How can a small protein grip a surface where aromatic and aliphatic side chains lie among charged groups and backbone that needs hydrogen-bond partners? That is the problem posed by this site on a flavodoxin domain-containing protein from Dubosiella newyorkensis, approached here with an 83-residue minibinder. None of these binders has been made or assayed; all structures and effects on binding are computed.

Target sequence: MKTIVLFTSNTGFTKQYANWLANDLSCPWIDLSKTKWVDLDEYDMIAFGSWLMAGKIKKGKQLKSLLKQYQEKNWIVFCVGRTPLDQIDFKSLIHQNFEEDLPSSVSFFYLPGGFDIDRQPAFYKKSHGIIVYFQK

Starting binder: SEEEIDEEFERYVRELVVGPKAGPIQRVLLSPAVPAAYRALMAAADEEAEGLSEEERERLREHARQIAFARQLSLAVRDLRSQ

Computed backbone of the complex, before any changes:
Amino acid sequence: MKTIVLFTSNTGFTKQYANWLANDLSCPWIDLSKTKWVDLDEYDMIAFGSWLMAGKIKKGKQLKSLLKQYQEKNWIVFCVGRTPLDQIDFKSLIHQNFEEDLPSSVSFFYLPGGFDIDRQPAFYKKSHGIIVYFQK
Amino acid sequence: SEEEIDEEFERYVRELVVGPKAGPIQRVLLSPAVPAAYRALMAAADEEAEGLSEEERERLREHARQIAFARQLSLAVRDLRSQ
């Protein structure tokens, strides 16, 4: 299944998640702040990474336009936010951004912000070793 | 406590992903190696934070959570790709 990662980022956390995903999948990743037009015809799976501001998905209008144009594709939407998971009303969040139930082609993920690899390089390396150990 | 970490993780997995494929994804994310890696990451954060302020301890825990969530996103996408 041919995959691409699209993202838009403010403080860099969405970019970091998008980079990890694209590297792990060995697939392309595109910064939507630098590329307005994308051709997704060759891809079977589209991951769209963004962030939340007051419950709204950044570039949410573009996301909905792409979902409508490529509704047959498999979609992953991941959004970075600062709200603790136990405080999020996912029904309201989805209705606020999609005006109805989540499309059946979409899997939506909420991810915490605050990670900075460059500030904690030794801890990142240790953590990566832990992840690799448990993959076996 | 490990019980608190396990409960947080299970609650998070049930709320992390929304959509008609959430059930299969949650099953993958709750296989034993995934919560075990989460516990190990949180323990590593606490070990790294020895002798540091409570603020720095919480920052290391936040980093550990983000690394775990990046892996959980990757595992979920790999599962979806194999369908």

Each round makes substitutions in the template, the best binder so far, and is compared with it.

## Round 1

What happens with L16P, A44F and R59Y?

Result: The set is predicted to be severely damaging, and no reliable complex emerges. In the template, loop residue L16 hydrogen-bonds through its backbone to target Y110, A44 touches target K126, and R59 lies near like-charged target R119. Proline lacks a backbone NH and restricts the loop, a possible cause that is not isolated.

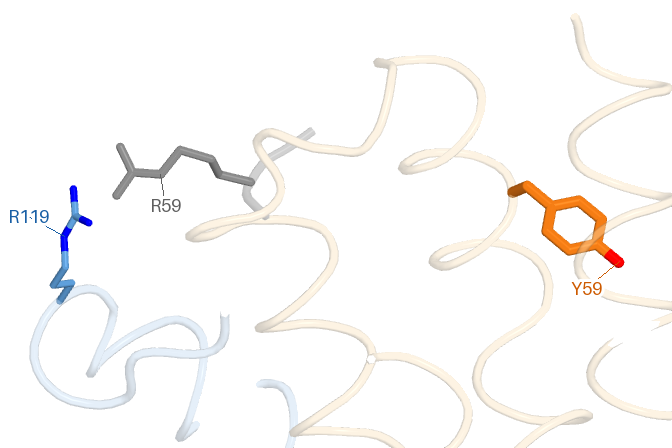
R59Y near target R119, with the variant laid onto the earlier pose (old side chain gray, new orange, target blue). Here and below, any dashes link polar atoms that lie close in one sampled model; a bond that most other predictions lack is treated as absent in the text.

## Round 2

How do I25L, Q66L and R71L fare?

Result: They are far inferior by the score, with no dependable placement. Originally, I25 meets target F109, while in helix 4, Q66 bonds to the backbone of target G113 and R71 rests on target I131. Leucine cannot form side-chain hydrogen bonds, but the cause remains unclear.

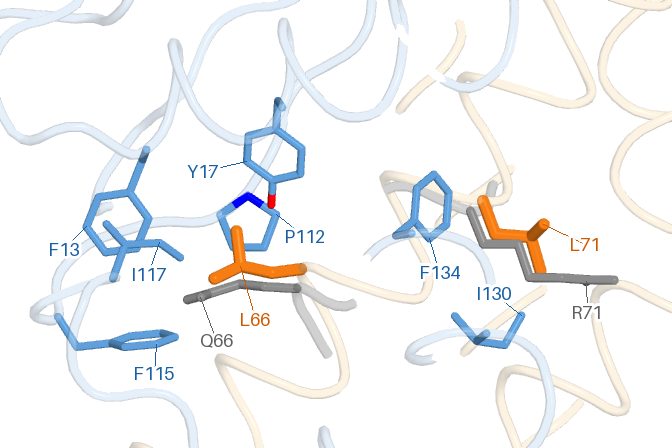
Q66L and R71L with target Y17, P112, F115 and I130.

## Round 3

What do Y12F, E48Q and L80F do?

Result: Predicted affinity is much lower, and the binding mode is uncertain. The original residues touch target L85, F123 and I76, respectively. The changes remove a hydroxyl, neutralize a charge and add bulk, and their effects cannot be separated.

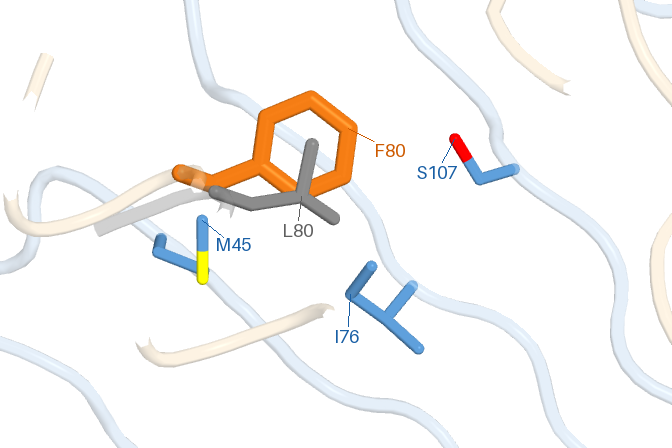
L80F beside target M45, I76 and S107.

## Round 4

What follows from E15L, A40R and R81Q?

Result: Predicted affinity is higher, and all three enter the template. In the loop, L15 settles against target L85 and D86, which glutamate only grazed, perhaps helped by losing a charge near the aspartate. At the end of helix 4, Q81 hydrogen-bonds to target T3, replacing arginine's bond to the target M1 backbone. R40 loses alanine's contact with target F134.

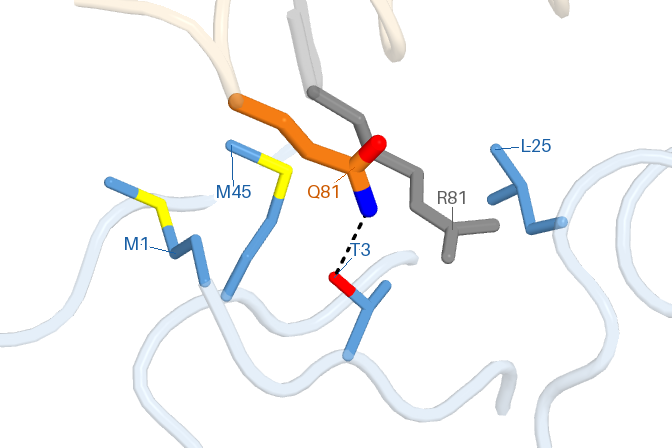
R81Q among target M1, T3, L25 and M45.

## Round 5

How does the binder respond to A44M, H63S and R71K?

Result: The trio is predicted to be advantageous and is carried forward. In helix 3, where alanine only brushed target I130, flexible M44 spans target F123, K126, S127 and I130. S63 bonds to target Q120, whereas histidine had no stable partner. K71 keeps the salt bridge to target D24 and adds a bond to target Y124. Fuller packing and better polar pairing may both contribute.

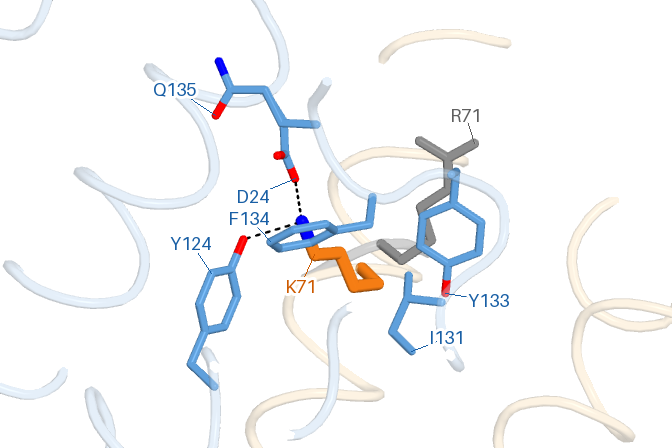
R71K with target D24, Y124, I131 and F134.

## Round 6

What about V13I, V34P and R59E?

Result: The variant is far inferior by the score, so the template stays. E59 gains a salt bridge to target R119, but binder M44 loses target S127. Positions 13 and 34 have little target contact before or after, so the harm may be indirect, perhaps from proline disturbing helix 3.

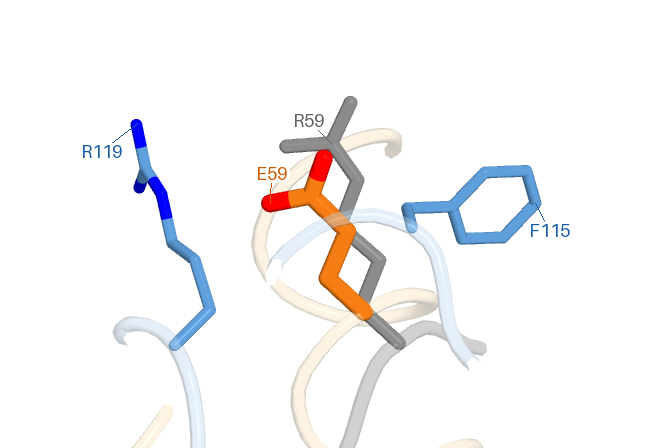
R59E beside target F115 and R119.

## Round 7

Where do V17A, A33G and R40Y lead?

Result: Predicted affinity is lower. A17 still touches target F109, Y40 still touches target I130, and G33 only grazes the target. Elsewhere, binder E48 loses its salt bridge to target K126. A smaller side chain at 17 and a helix-loosening glycine at 33 are plausible costs.

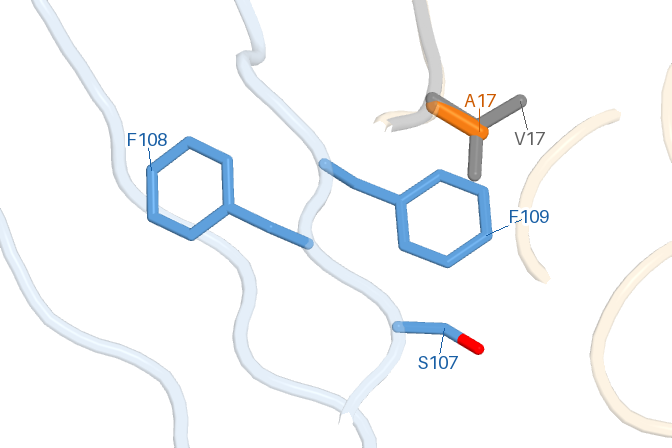
V17A with target S107, F108 and F109.

## Round 8

What is the effect of V17Y, E56D and Q81F?

Result: Together they are predicted to be strongly damaging. Binder Y17 stays on target F109, but the shorter D56 loses the salt bridge to target R119. F81 cannot hydrogen-bond to target T3 and also leaves target M45. These lost polar links may explain the decline.

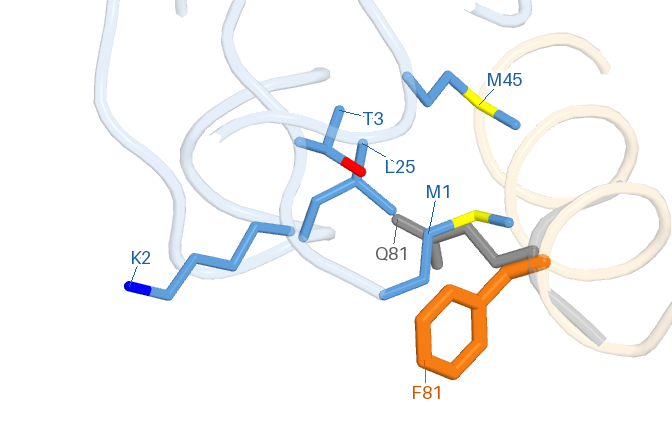
Q81F near target M1, T3 and M45.

## Round 9

How do E62Q, F69Y and L73I compare?

Result: This version is inferior by the score. Q62 gains a bond to the target G113 backbone, and Y69 trades target L85 for L111. I73 keeps target L21, F78 and F109, but binder V77 and L80 lose contacts. Isoleucine's branch near the backbone may unsettle packing along helix 4.

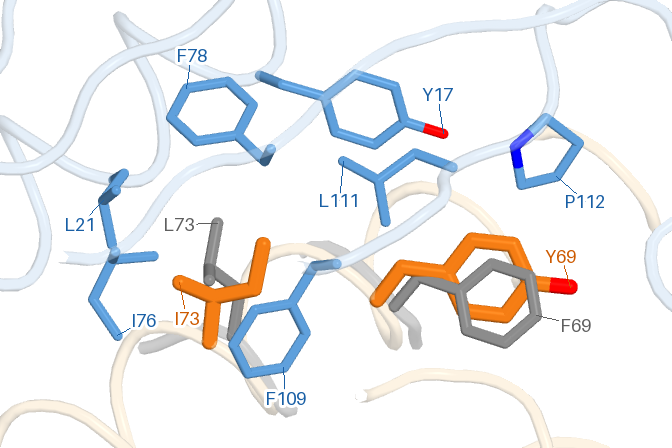
L73I and F69Y with target L21, F78, F109 and P112.

## Round 10

What comes of V17S, L41R and A76V?

Result: Predicted affinity is far lower. Positions 17 and 76 remain on target F109, but R41 gives up leucine's contact with target I130. The binder shifts, and its M44 leaves target F123 and K126. Polar replacements may suit these nonpolar contacts poorly.

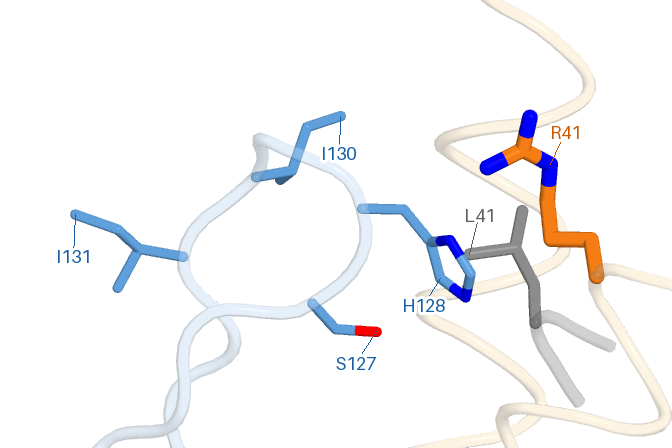
L41R near target S127, H128 and I130.

## Round 11

What changes with L30S, R59E and S74T?

Result: The design is superior by the score and becomes the template. T74 preserves serine's hydrogen bond to target D24 while adding a methyl group. E59 leaves target F115 and only skims R119, though its charge suits that neighbor. Position 30 stays off the interface. The contacts do not clearly explain the gain, but R59E alone evidently does not account for round 6.

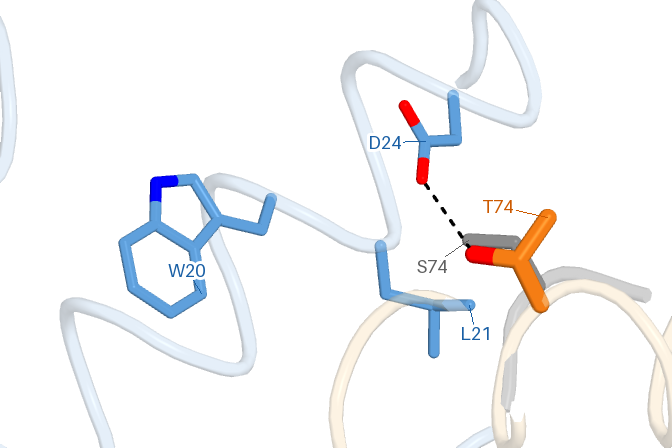
S74T beside target W20, L21 and D24.

## Round 12

How are E56D, L73W and Q81M received?

Result: The combination is predicted to be highly damaging. Position 56 has no lasting contact either way. W73 keeps leucine's partners and adds target L111, while M81 loses the bond to target T3. That loss, or crowding by tryptophan, could outweigh the extra packing.

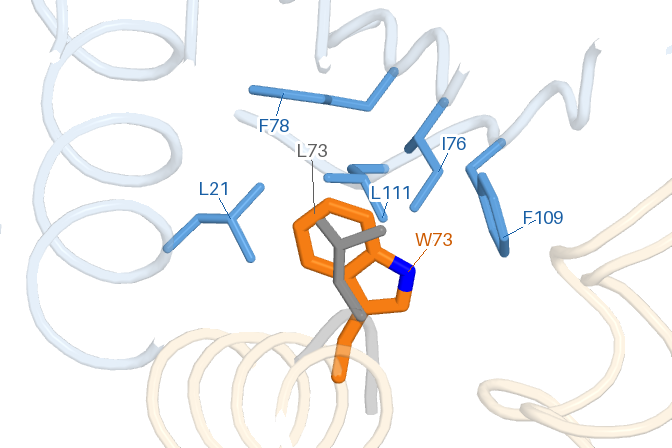
L73W among target L21, F78, F109 and L111.

## Round 13

What do E59N, A64L and R78T bring?

Result: They are predicted to be tolerated, with no clear gain, so the template stands. N59 picks up target F115, L64 loses target F123, and T78 drops arginine's bond to the target D24 backbone. Those lost contacts seem individually dispensable here.

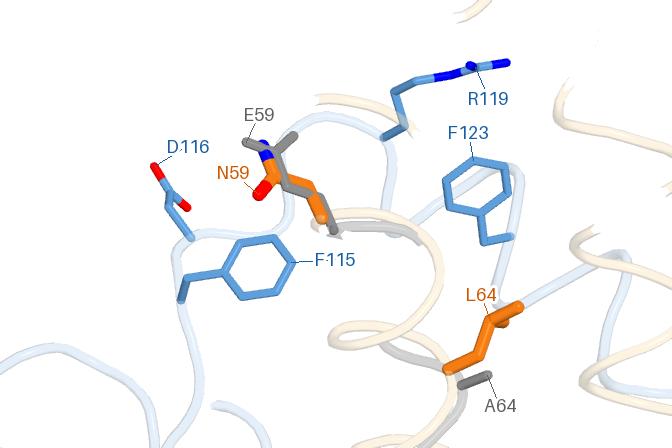
E59N and A64L near target F115, R119 and F123.

## Round 14

What happens with L41W, Q66L and R78Y?

Result: Predicted affinity is about the same, and none is adopted. W41 makes firmer contact with target S127 and I130, and Y78 retains the bond to the target D24 backbone. L66 loses the bond to target Q120 but reaches target F13. Added packing may offset the polar loss, and Q66L need not be the cause in round 2.

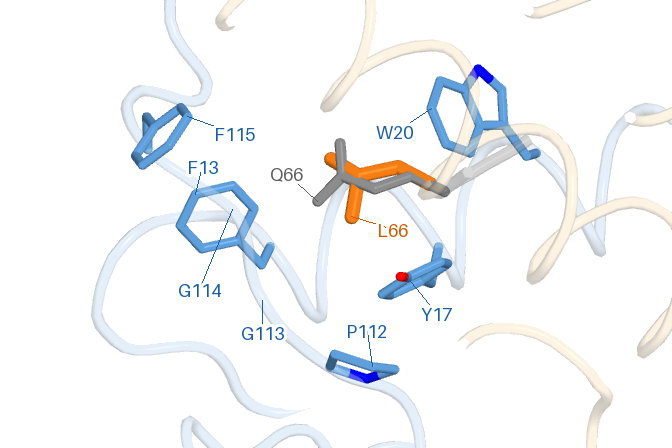
Q66L with target F13, Y17, W20 and G114.

## Round 15

How do A45G, E62H and A64G perform?

Result: Predicted affinity is sharply lower. H62 adds a bond to the target G113 backbone, but both glycines lose alanine's contact with target F123. Since L64 also lost that contact without evident harm, glycine's weakening of helices 3 and 4 may matter more.

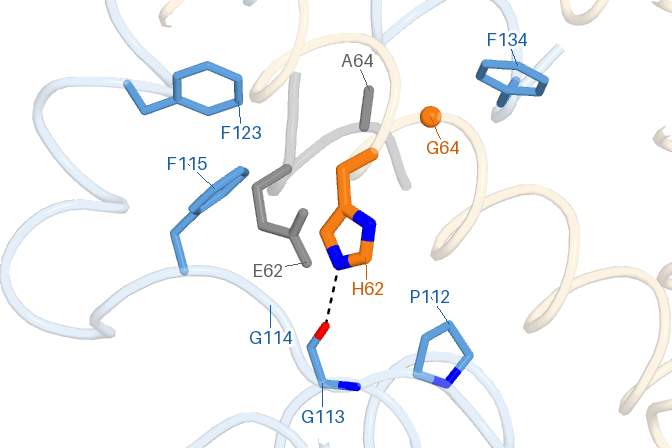
E62H and A64G near target G113, F115 and F123.

## Round 16

What follows from K71V, L73E and V77L?

Result: The variant is far inferior by the score and cannot be placed reliably. Valine cannot replace lysine's salt bridge to target D24, and glutamate puts a charge where leucine met target L21, F78 and F109. Either looks costlier than enlarging V77 beside target I76.

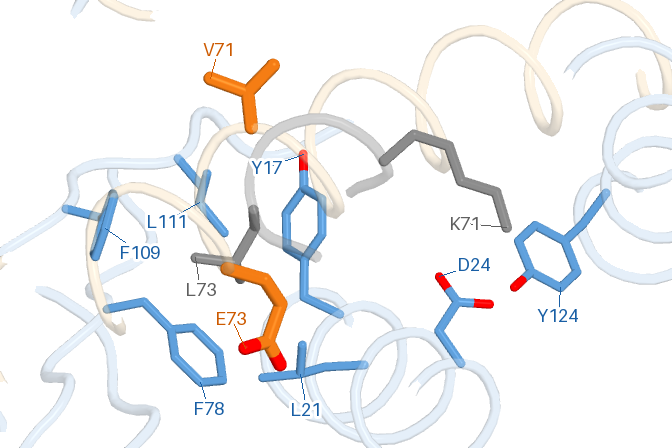
K71V and L73E near target D24, F78 and F109, with the variant laid onto the earlier pose.

## Round 17

What about V17F, F69Y and R78D?

Result: The design is about level by the score and is not kept. F17 stays on target F109, Y69 keeps target Y17, L85 and P112, and D78 loses the bond to the target D24 backbone. Preserved nonpolar packing may explain the tolerance.

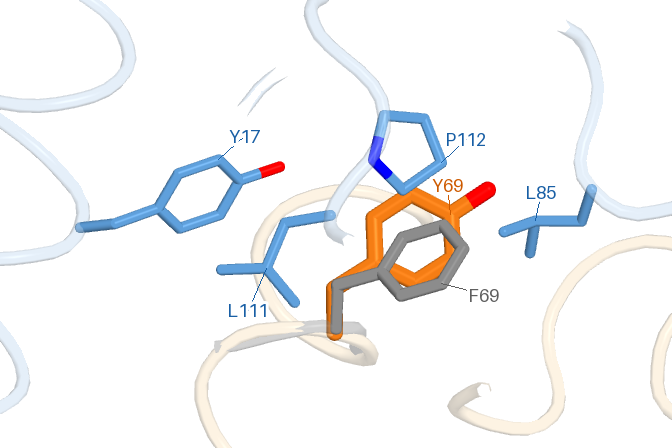
F69Y among target Y17, L85, L111 and P112.

## Round 18

What do L16W, P20N and V77L do?

Result: The set is predicted to be tolerated, leaving the template unchanged. In the loop, W16 and N20 retain target F90 and S104, respectively. L77 keeps valine's partners and adds target M45, suggesting room for a slightly larger aliphatic group.

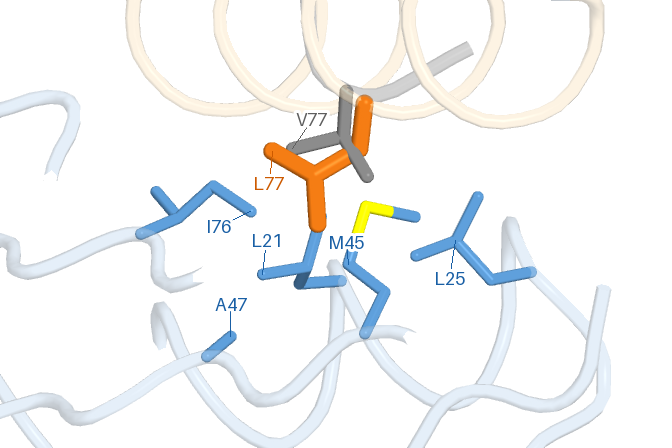
V77L with target L21, L25, M45 and I76.

## What the target asks of a binder

The best design is the round 11 template, far superior to the start by the score. It carries E15L, L30S, A40R, A44M, R59E, H63S, R71K, S74T and R81Q.

Final binder: SEEEIDEEFERYVRLLVVGPKAGPIQRVLSSPAVPAAYRRLMAMADEEAEGLSEEEREELRESARQIAFAKQLTLAVRDLQSQ

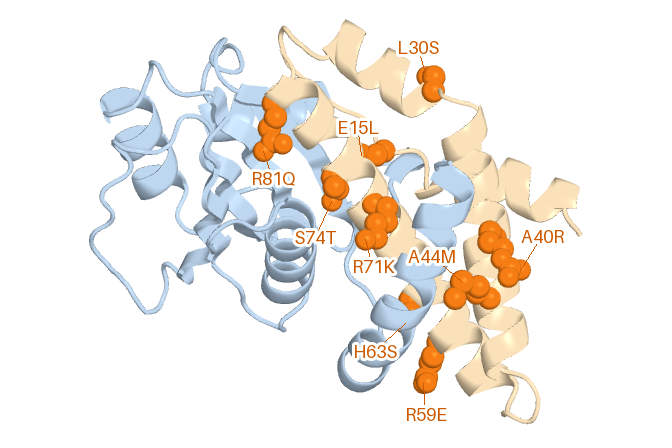
The final complex, with the target pale blue, the binder pale orange and changed side chains as orange spheres.

Because substitutions came in groups, individual preferences are inferences. The predictions favor a nonpolar face on helix 4: an aromatic at 69, leucine at 73 and valine or leucine at 77, covering target Y17, L21, I76, F78 and F109. The loop adds a nonpolar residue at 17 against target F109 and a backbone bond from V18 to target F108. On helix 3, methionine at 44 covers the target surface from F123 to I130.

Around this packing, the predictions favor a positive charge at 71 and a hydroxyl at 74 for target D24, and glutamine at 81 for target T3. Binder positions 66 and 78 appear more permissive. The changes to avoid, each seen only in poorer designs, are new glycines or prolines in helices, proline at 16, alanine, serine or tyrosine at 17, replacements for L73, and nonpolar residues at 71 or 81.